# Refining a minibinder against Bacteroides ferritin

The target was ferritin, an iron-storage protein, from Bacteroides sp.

Target sequence: MLQKKVEDILNVQVDKEGYSSHLYLSMATWAENQGLGGIAEWLYLQAEEERMHMLKLIRYITERDGQAKIITVKEPPAEFGSAGEIFEKVFEHERFISASINEIVQVCIEENDHTTHSWIQWFVTEQIEEEASVKSIIDRLKLAGDHLYMFDRDILGMRSGGGEAPAE

The site was a largely helical surface toward the C-terminal end of this sequence, and the binder was a 69-residue miniprotein that met it with two helices.

Starting binder: SSEEDRELMEYLLKMRQYYRRQIRELERELARAPPGSPYRQYLIARLRILQRELRRVEEEIRELARRQQ

Predicted starting complex, target first:
Amino acid sequence: MLQKKVEDILNVQVDKEGYSSHLYLSMATWAENQGLGGIAEWLYLQAEEERMHMLKLIRYITERDGQAKIITVKEPPAEFGSAGEIFEKVFEHERFISASINEIVQVCIEENDHTTHSWIQWFVTEQIEEEASVKSIIDRLKLAGDHLYMFDRDILGMRSGGGEAPAE
Amino acid sequence: SSEEDRELMEYLLKMRQYYRRQIRELERELARAPPGSPYRQYLIARLRILQRELRRVEEEIRELARRQQ
Repeated sequence: MLQKKVEDILNVQVDKEGYSSHLYLSMATWAENQGLGGIAEWLYLQAEEERMHMLKLIRYITERDGQAKIITVKEPPAEFGSAGEIFEKVFEHERFISASINEIVQVCIEENDHTTHSWIQWFVTEQIEEEASVKSIIDRLKLAGDHLYMFDRDILGMRSGGGEAPAE
Repeated sequence: SSEEDRELMEYLLKMRQYYRRQIRELERELARAPPGSPYRQYLIARLRILQRELRRVEEEIRELARRQQ
């Protein structure tokens, strides 16, 4: 059974992860319209991964006899300037999500919720991996310079083993 | 084509040089990072990714060099 403060902050995270999926989907459609098929597919797969994170939170809340709350998802931007700008925004967003996960950890400590504290560590580790992955992509994109089409062809090969199918 | 292969080789060699340099820099940072810190964990994740990518690039270079013979 969840303390109110823990349930509330987990529900805030459900919304944030849902928005992450929506944001990456918007970026993917932009990349597709630019003829950047590899980047688009990377972003489509990332959108599915963020949806899996959202579902993982929802299932945990209900398993602990809480009420998961599904609310309106904020509309993401539709225009992005370049592939470089997209990945810088992805990195900024992932760092924002990492800060949110760390806030959940702190609330678990304050509320003496040892079970949720243990459970959320999966997200802590996942965020470290996601930040490292996006940073590596940004570096490779900068190094590619004018060879964007080579980068676009190669980017899917850079995905770590974290590219999971959507959750059941 | 021969020209596409030359461009690809140039790109791969640039990637190899970058990954080798970056790995060395991250290893130095890792040696200074507090044990158990999130920053240390981040550096380990970065190194794992770059080492994997370097292996892929080195294999691609070998394959491309073999085809040019």

All structures and binding effects described here were predicted by computation, and none was measured. Each trial modified the working design, the best one so far, and was compared with it. Substitutions always refer to the binder.

## Trial 1: Tyr18Phe and Arg46Leu

Tyr18, on the first helix, hydrogen-bonded to target Asp139 and rested against Leu143. Arg46, on the second, formed a salt bridge with the same aspartate and a hydrogen bond to target Ser136. Replacing both was predicted to weaken binding greatly, and the variant could not be placed reliably. Neither new side chain can hydrogen-bond, so Asp139 probably lost its polar partners.

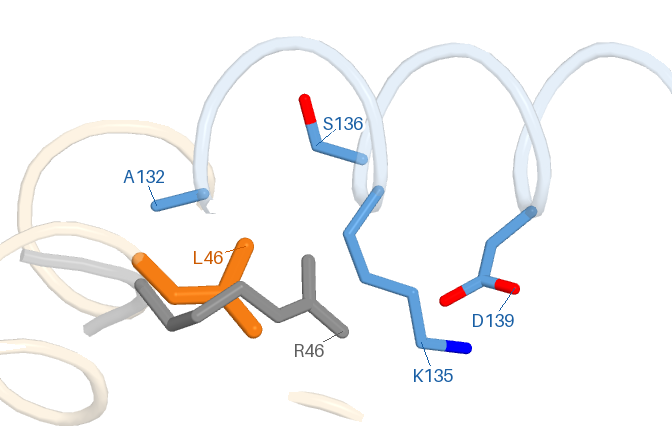
Arg46Leu near target Ala132, Lys135, Ser136 and Asp139, with the old side chain gray, the new one orange and target residues blue, as in all close-ups. The close-ups each come from a single predicted structure, whose polar contacts are dashed; the text follows the consensus of the predictions, so the two can differ.

## Trial 2: Glu53Ser

Glu53, on the second helix, paired with target Arg140 and lay against Met158. Serine brought a predicted loss. It hardly reached either residue, and binder Arg52 and Arg56 lost their hydrogen bonds to the target backbone. It was probably too small for this space.

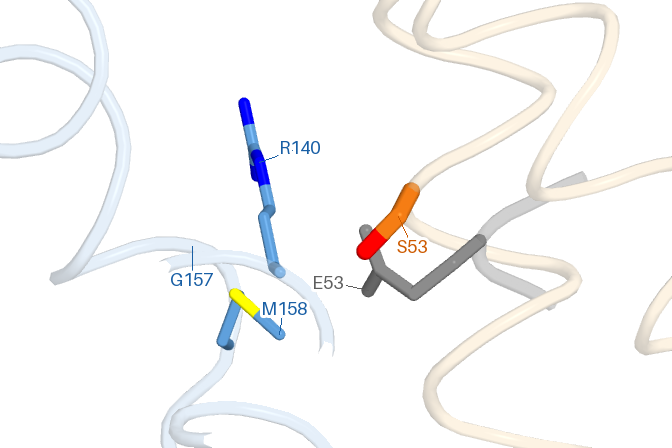
Glu53Ser beside target Arg140, Gly157 and Met158.

## Trial 3: Met15Ala and Ile44Arg

Met15 leaned on target Arg140 and Leu143, while Ile44 had no consistent partner on the target. The pair was predicted to strengthen binding and entered the working design. Ala15 only grazed the target and Arg44 made no lasting contact, but binder Tyr19 now lay against Arg140. Removing methionine may have made room, although neither substitution was tested alone.

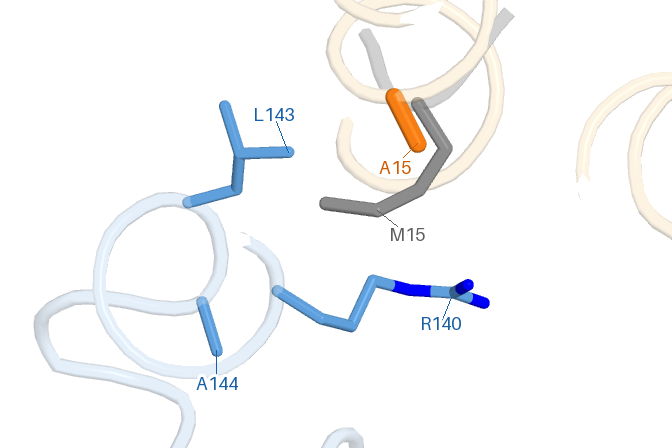
Met15Ala with target Arg140, Leu143 and Ala144.

## Trial 4: Tyr18Gln and Val57Pro

Tyr18 engaged target Asp139 and Leu143, whereas Val57 only brushed Arg140. Predicted binding was essentially unchanged, and the working design stayed. Gln18 kept the Leu143 contact and bonded to the backbone of Asp139, which also gained a hydrogen bond from binder Gln22. Such gains may have offset losses elsewhere, including the salt bridge from binder Glu53.

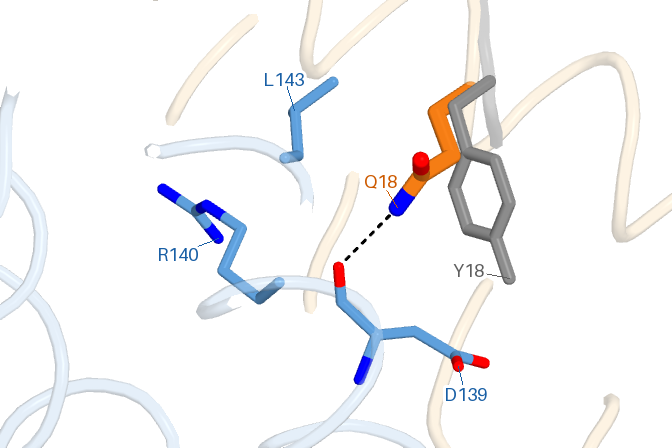
Tyr18Gln near target Asp139, Arg140 and Leu143.

## Trial 5: Glu53Gln

This substitution removed the charge that paired Glu53 with target Arg140. The variant was predicted to bind more weakly. Gln53 still touched target Met158 and bonded to the backbone of Gly157, but binder Lys14 and Arg52 lost backbone hydrogen bonds. The new bond apparently did not compensate for these and the salt bridge.

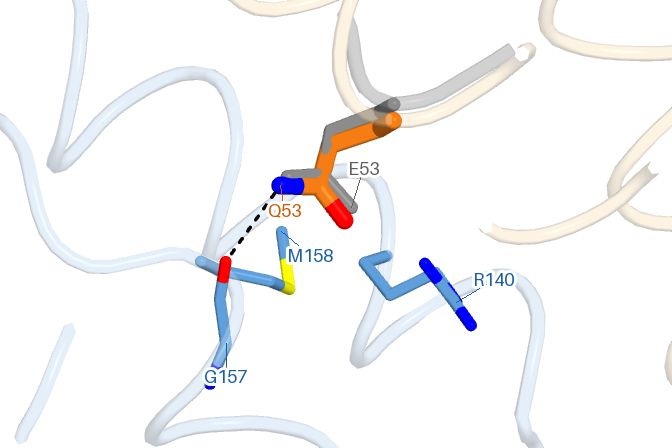
Glu53Gln among target Arg140, Gly157 and Met158.

## Trial 6: Pro38Arg and Glu53Phe

Pro38, early in the second helix, scarcely reached target Ile128, and Glu53 still contacted Arg140 and Met158. The combination was computed to be favorable and became the working design. Arg38 stretched across target Val124 and Ile128, while Phe53 settled against Ser136 and Met158. Added nonpolar contact plausibly outweighed the lost salt bridge, though the credit cannot be divided.

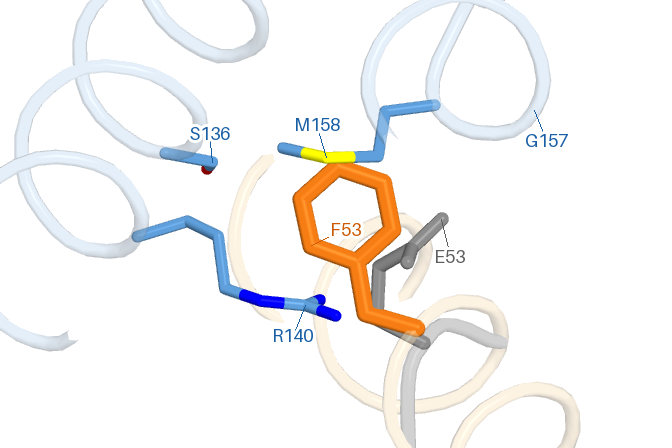
Glu53Phe with target Ser136, Arg140, Gly157 and Met158.

## Trial 7: Tyr19Asp and Arg46Thr

Tyr19 hydrogen-bonded to target Arg140, and Arg46 bonded to Ser136 and Asp139. A large predicted loss followed. Asp19 formed a salt bridge with Arg140, but Thr46 made only glancing contact, and binder Tyr11 and Tyr18 lost their hydrogen bonds to Arg140 and Asp139, respectively. One new charge pair seemingly could not replace this network.

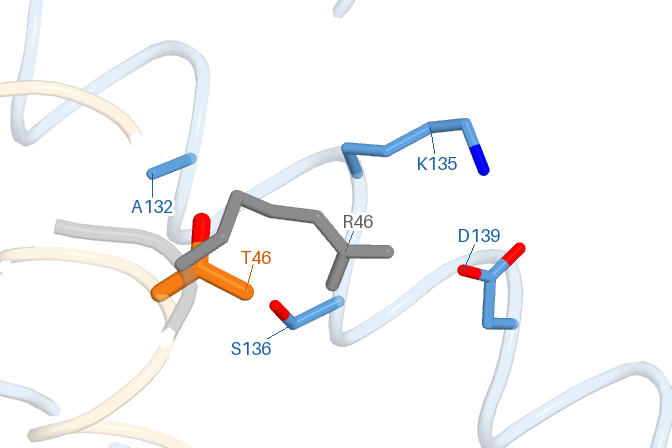
Arg46Thr opposite target Ala132, Lys135, Ser136 and Asp139.

## Trial 8: Leu8Glu and Arg52Asn

Leu8, on the first helix, touched target Met150, and Arg52 bonded to the backbone of Arg159 in a target loop. The variant ranked lower. Glu8 gained a salt bridge with target Arg153 but left Met150, and Asn52, probably too short, lost its hold on the loop. Either could explain the result.

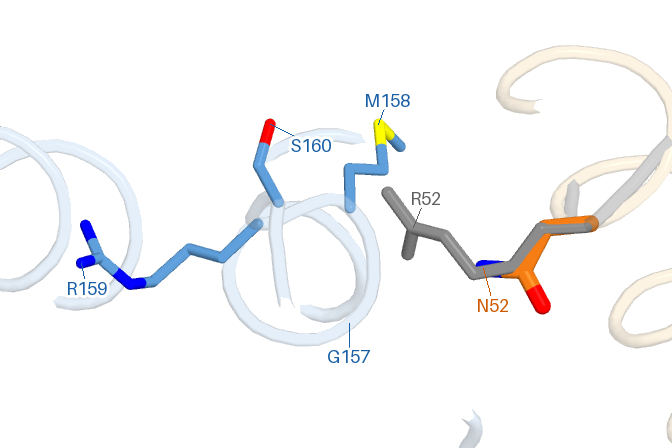
Arg52Asn beside target Gly157, Met158, Arg159 and Ser160.

## Trial 9: Glu7Asn and Tyr42Lys

Glu7 skimmed target His147 and Met150, while Tyr42 lay over Glu131 and Ala132. These substitutions were predicted to weaken binding sharply, and no dependable binding mode emerged. Loss of the broad aromatic ring is the likelier cause, but it was not isolated.

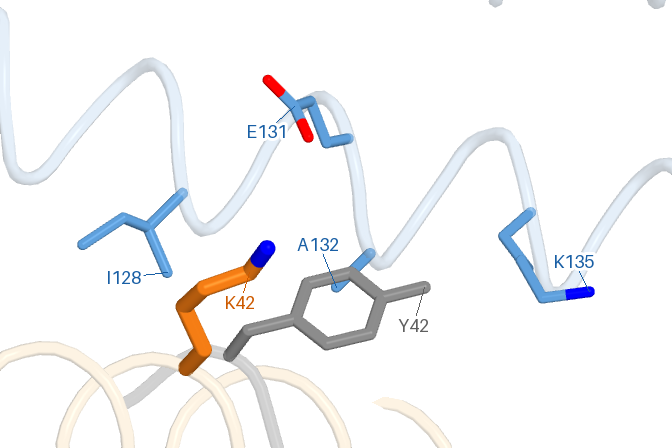
Tyr42Lys near target Ile128, Glu131, Ala132 and Lys135.

## Trial 10: Leu12Tyr

Leu12, on the first helix, had no regular contact with the target. Tyrosine gave a predicted gain and was carried forward. It lay against target Asp154 and hydrogen-bonded to both Arg153 and Asp154. Its greater reach and hydroxyl group likely suited this charged patch better than leucine did.

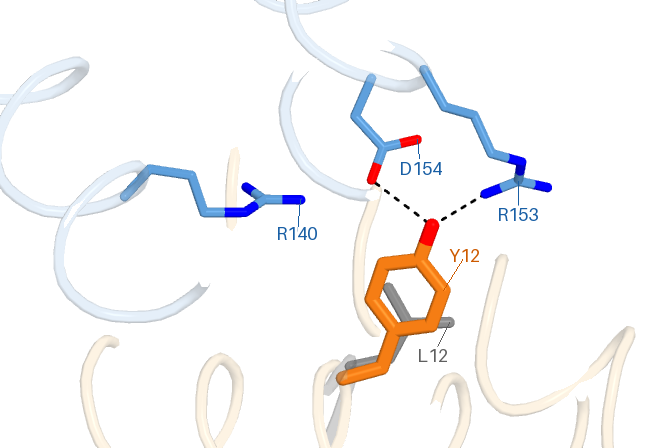
Leu12Tyr with target Arg140, Arg153 and Asp154.

## Trial 11: Leu26His and Glu60Lys

Leu26 did not engage the target, while Glu60, late in the second helix, paired with target Arg153 and sat near the similarly charged Asp154. The pair was computed to be strongly unfavorable. Neither new residue held a target contact, and binder Arg38 slipped off Val124. Lysine may have been repelled by Arg153, or histidine may have disturbed the binder's fold.

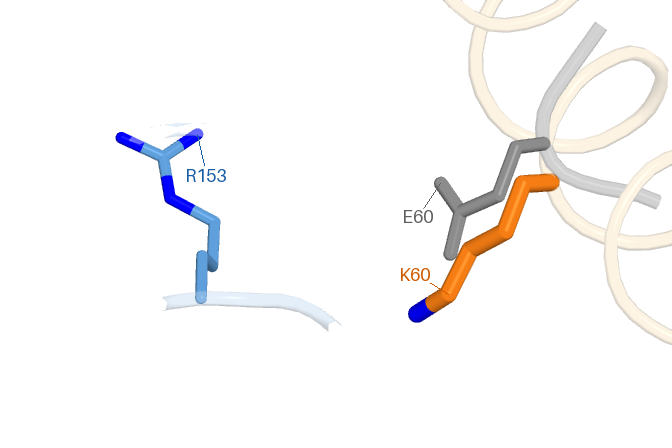
Glu60Lys and target Arg153.

## Trial 12: Leu8Met and Arg56Trp

Leu8 rested on target Met150, and Arg56 hydrogen-bonded to the backbone of Gly157. This variant was predicted to bind much more weakly. Met8 preserved the Met150 contact, but Trp56 lay against target Asp154 without the backbone bond, and binder Tyr18 lost its bond to Asp139. The bulky tryptophan seems the more probable cause.

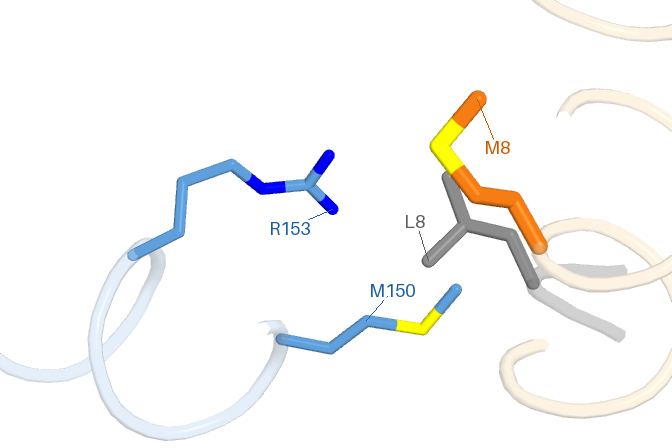
Leu8Met beside target Met150 and Arg153.

## Trial 13: Arg38Lys

In the working design, Arg38 hydrogen-bonded to target Asn102 and covered Val124 and Ile128. Lysine ranked about level, so arginine stayed. The same contacts persisted, suggesting that either long chain with a positive tip fits here.

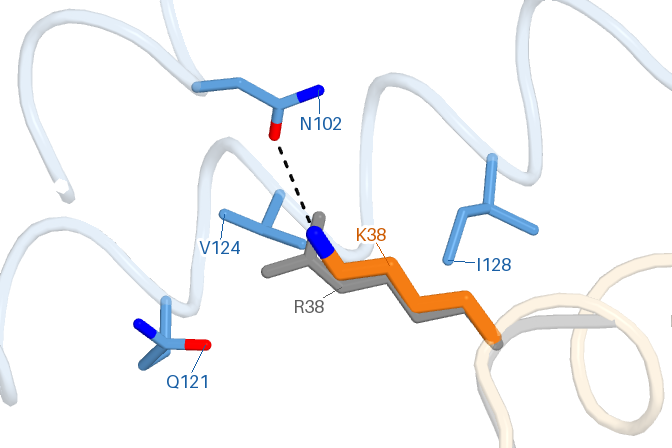
Arg38Lys among target Asn102, Gln121, Val124 and Ile128.

## Trial 14: Tyr12Phe and Ile49Val

Tyr12 bonded to target Arg153 and Asp154, and Ile49 sat against Ala132 and Ser133. Trimming both produced a large predicted loss. Phe12 still touched Asp154 but made no hydrogen bonds, Val49 kept its neighbors and added target Glu129, and contacts shifted on both binder helices. The missing hydroxyl probably mattered, although valine may have contributed.

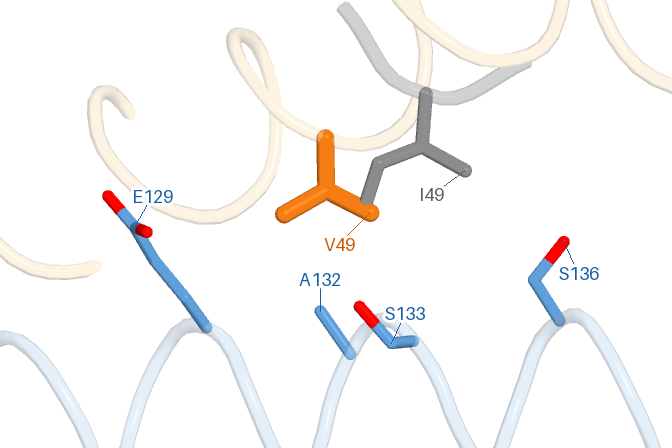
Ile49Val facing target Glu129, Ala132, Ser133 and Ser136.

## Trial 15: Glu60Asp

Glu60 formed a salt bridge with target Arg153. Shortening it made little difference to predicted binding, and glutamate was retained. Asp60 lost the bridge and remained near target Asp154. The bridge therefore appeared dispensable, and its loss alone probably did not explain trial 11.

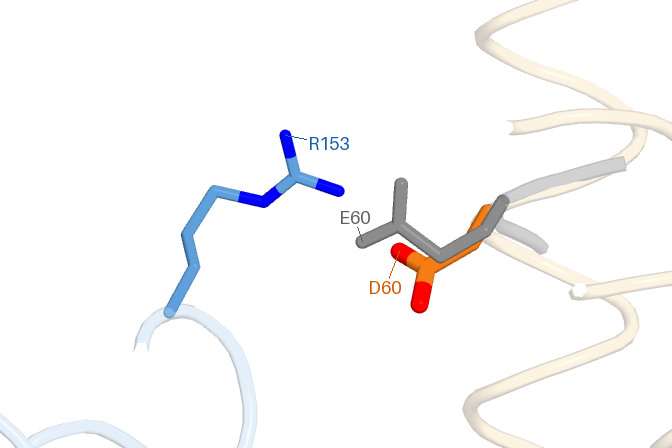
Glu60Asp and target Arg153.

## Trial 16: Arg46Ile

Arg46 ran along target Ala132 and Lys135, bonding to Ser136 and Asp139. Isoleucine ranked far lower and left the binder's position uncertain. This single substitution showed that the predictions depended on Arg46, presumably for its reach and polar bonds, in keeping with trials 1 and 7.

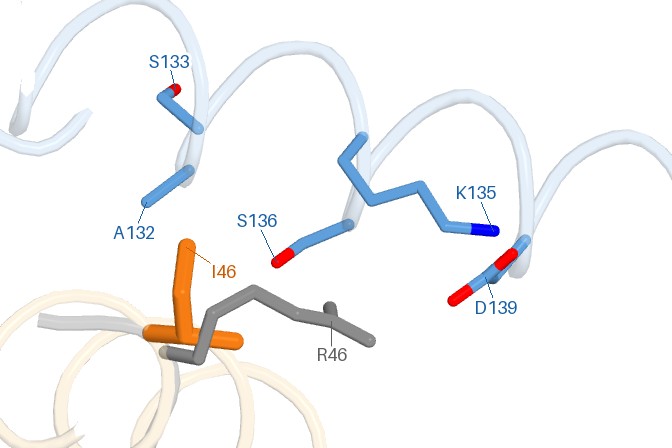
Arg46Ile laid onto the earlier design's pose, near target Ala132, Ser133, Lys135, Ser136 and Asp139.

## Trial 17: Phe53Met

Phe53 lay against target Ser136 and Met158. Methionine was computed to be unfavorable. It touched the same residues, so the local contacts did not explain the difference, though binder Arg38 lost touch with target Val124. A rigid ring may fill this space better than a flexible chain.

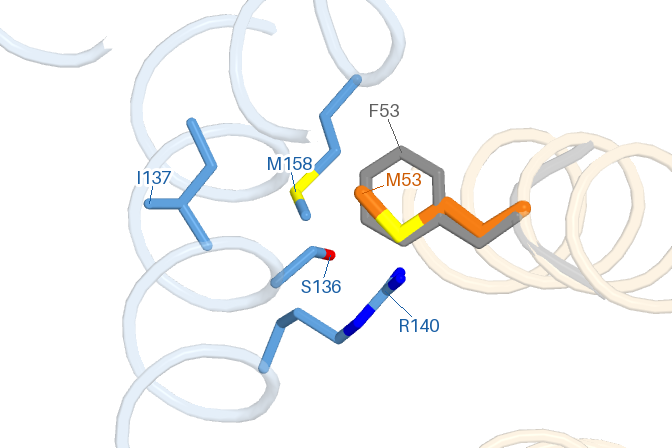
Phe53Met with target Ser136, Ile137, Arg140 and Met158.

## The resulting design

The best design came from trial 10 and carried Leu12Tyr, Met15Ala, Pro38Arg, Ile44Arg and Glu53Phe. It ranked far higher than the start, with a confidently modelled interface.

Final binder: SSEEDRELMEYYLKARQYYRRQIRELERELARAPPGSRYRQYLRARLRILQRFLRRVEEEIRELARRQQ

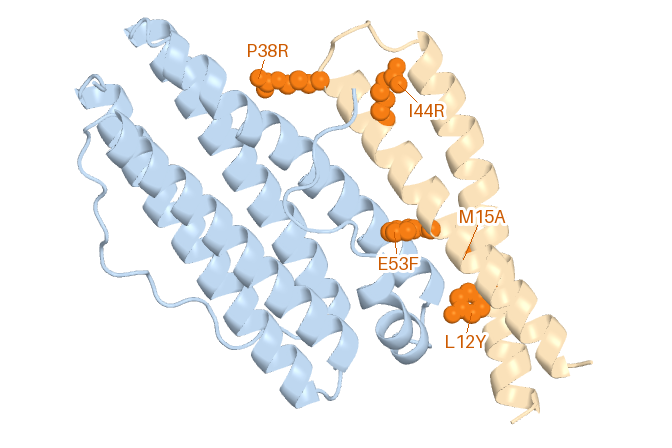
The final complex, with the target pale blue, the binder pale orange and side chains that differ from the start shown as orange spheres.

## What this target wants

The predictions favored a polar network at the center of the site, with binder Arg46 reaching target Ser136 and Asp139, Tyr18 also bonding to Asp139, and Tyr11 and Tyr19 engaging Arg140. Glutamine at position 18 was tolerated alongside Val57Pro. Single substitutions supported tyrosine over leucine at position 12, facing target Arg153 and Asp154, and phenylalanine over methionine at 53, facing Met158. Either arginine or lysine served at 38, and either acidic residue at 60.

Evidence from paired substitutions was less direct, but favored keeping Leu8, Tyr42 and Ile49 for surface contact, a small residue at 15, and Arg52 and Arg56 for bonds to the target backbone. The predictions argued most clearly against short or nonpolar residues at 46 and against serine or glutamine at 53. New salt bridges did not rescue variants that gave up established contacts elsewhere.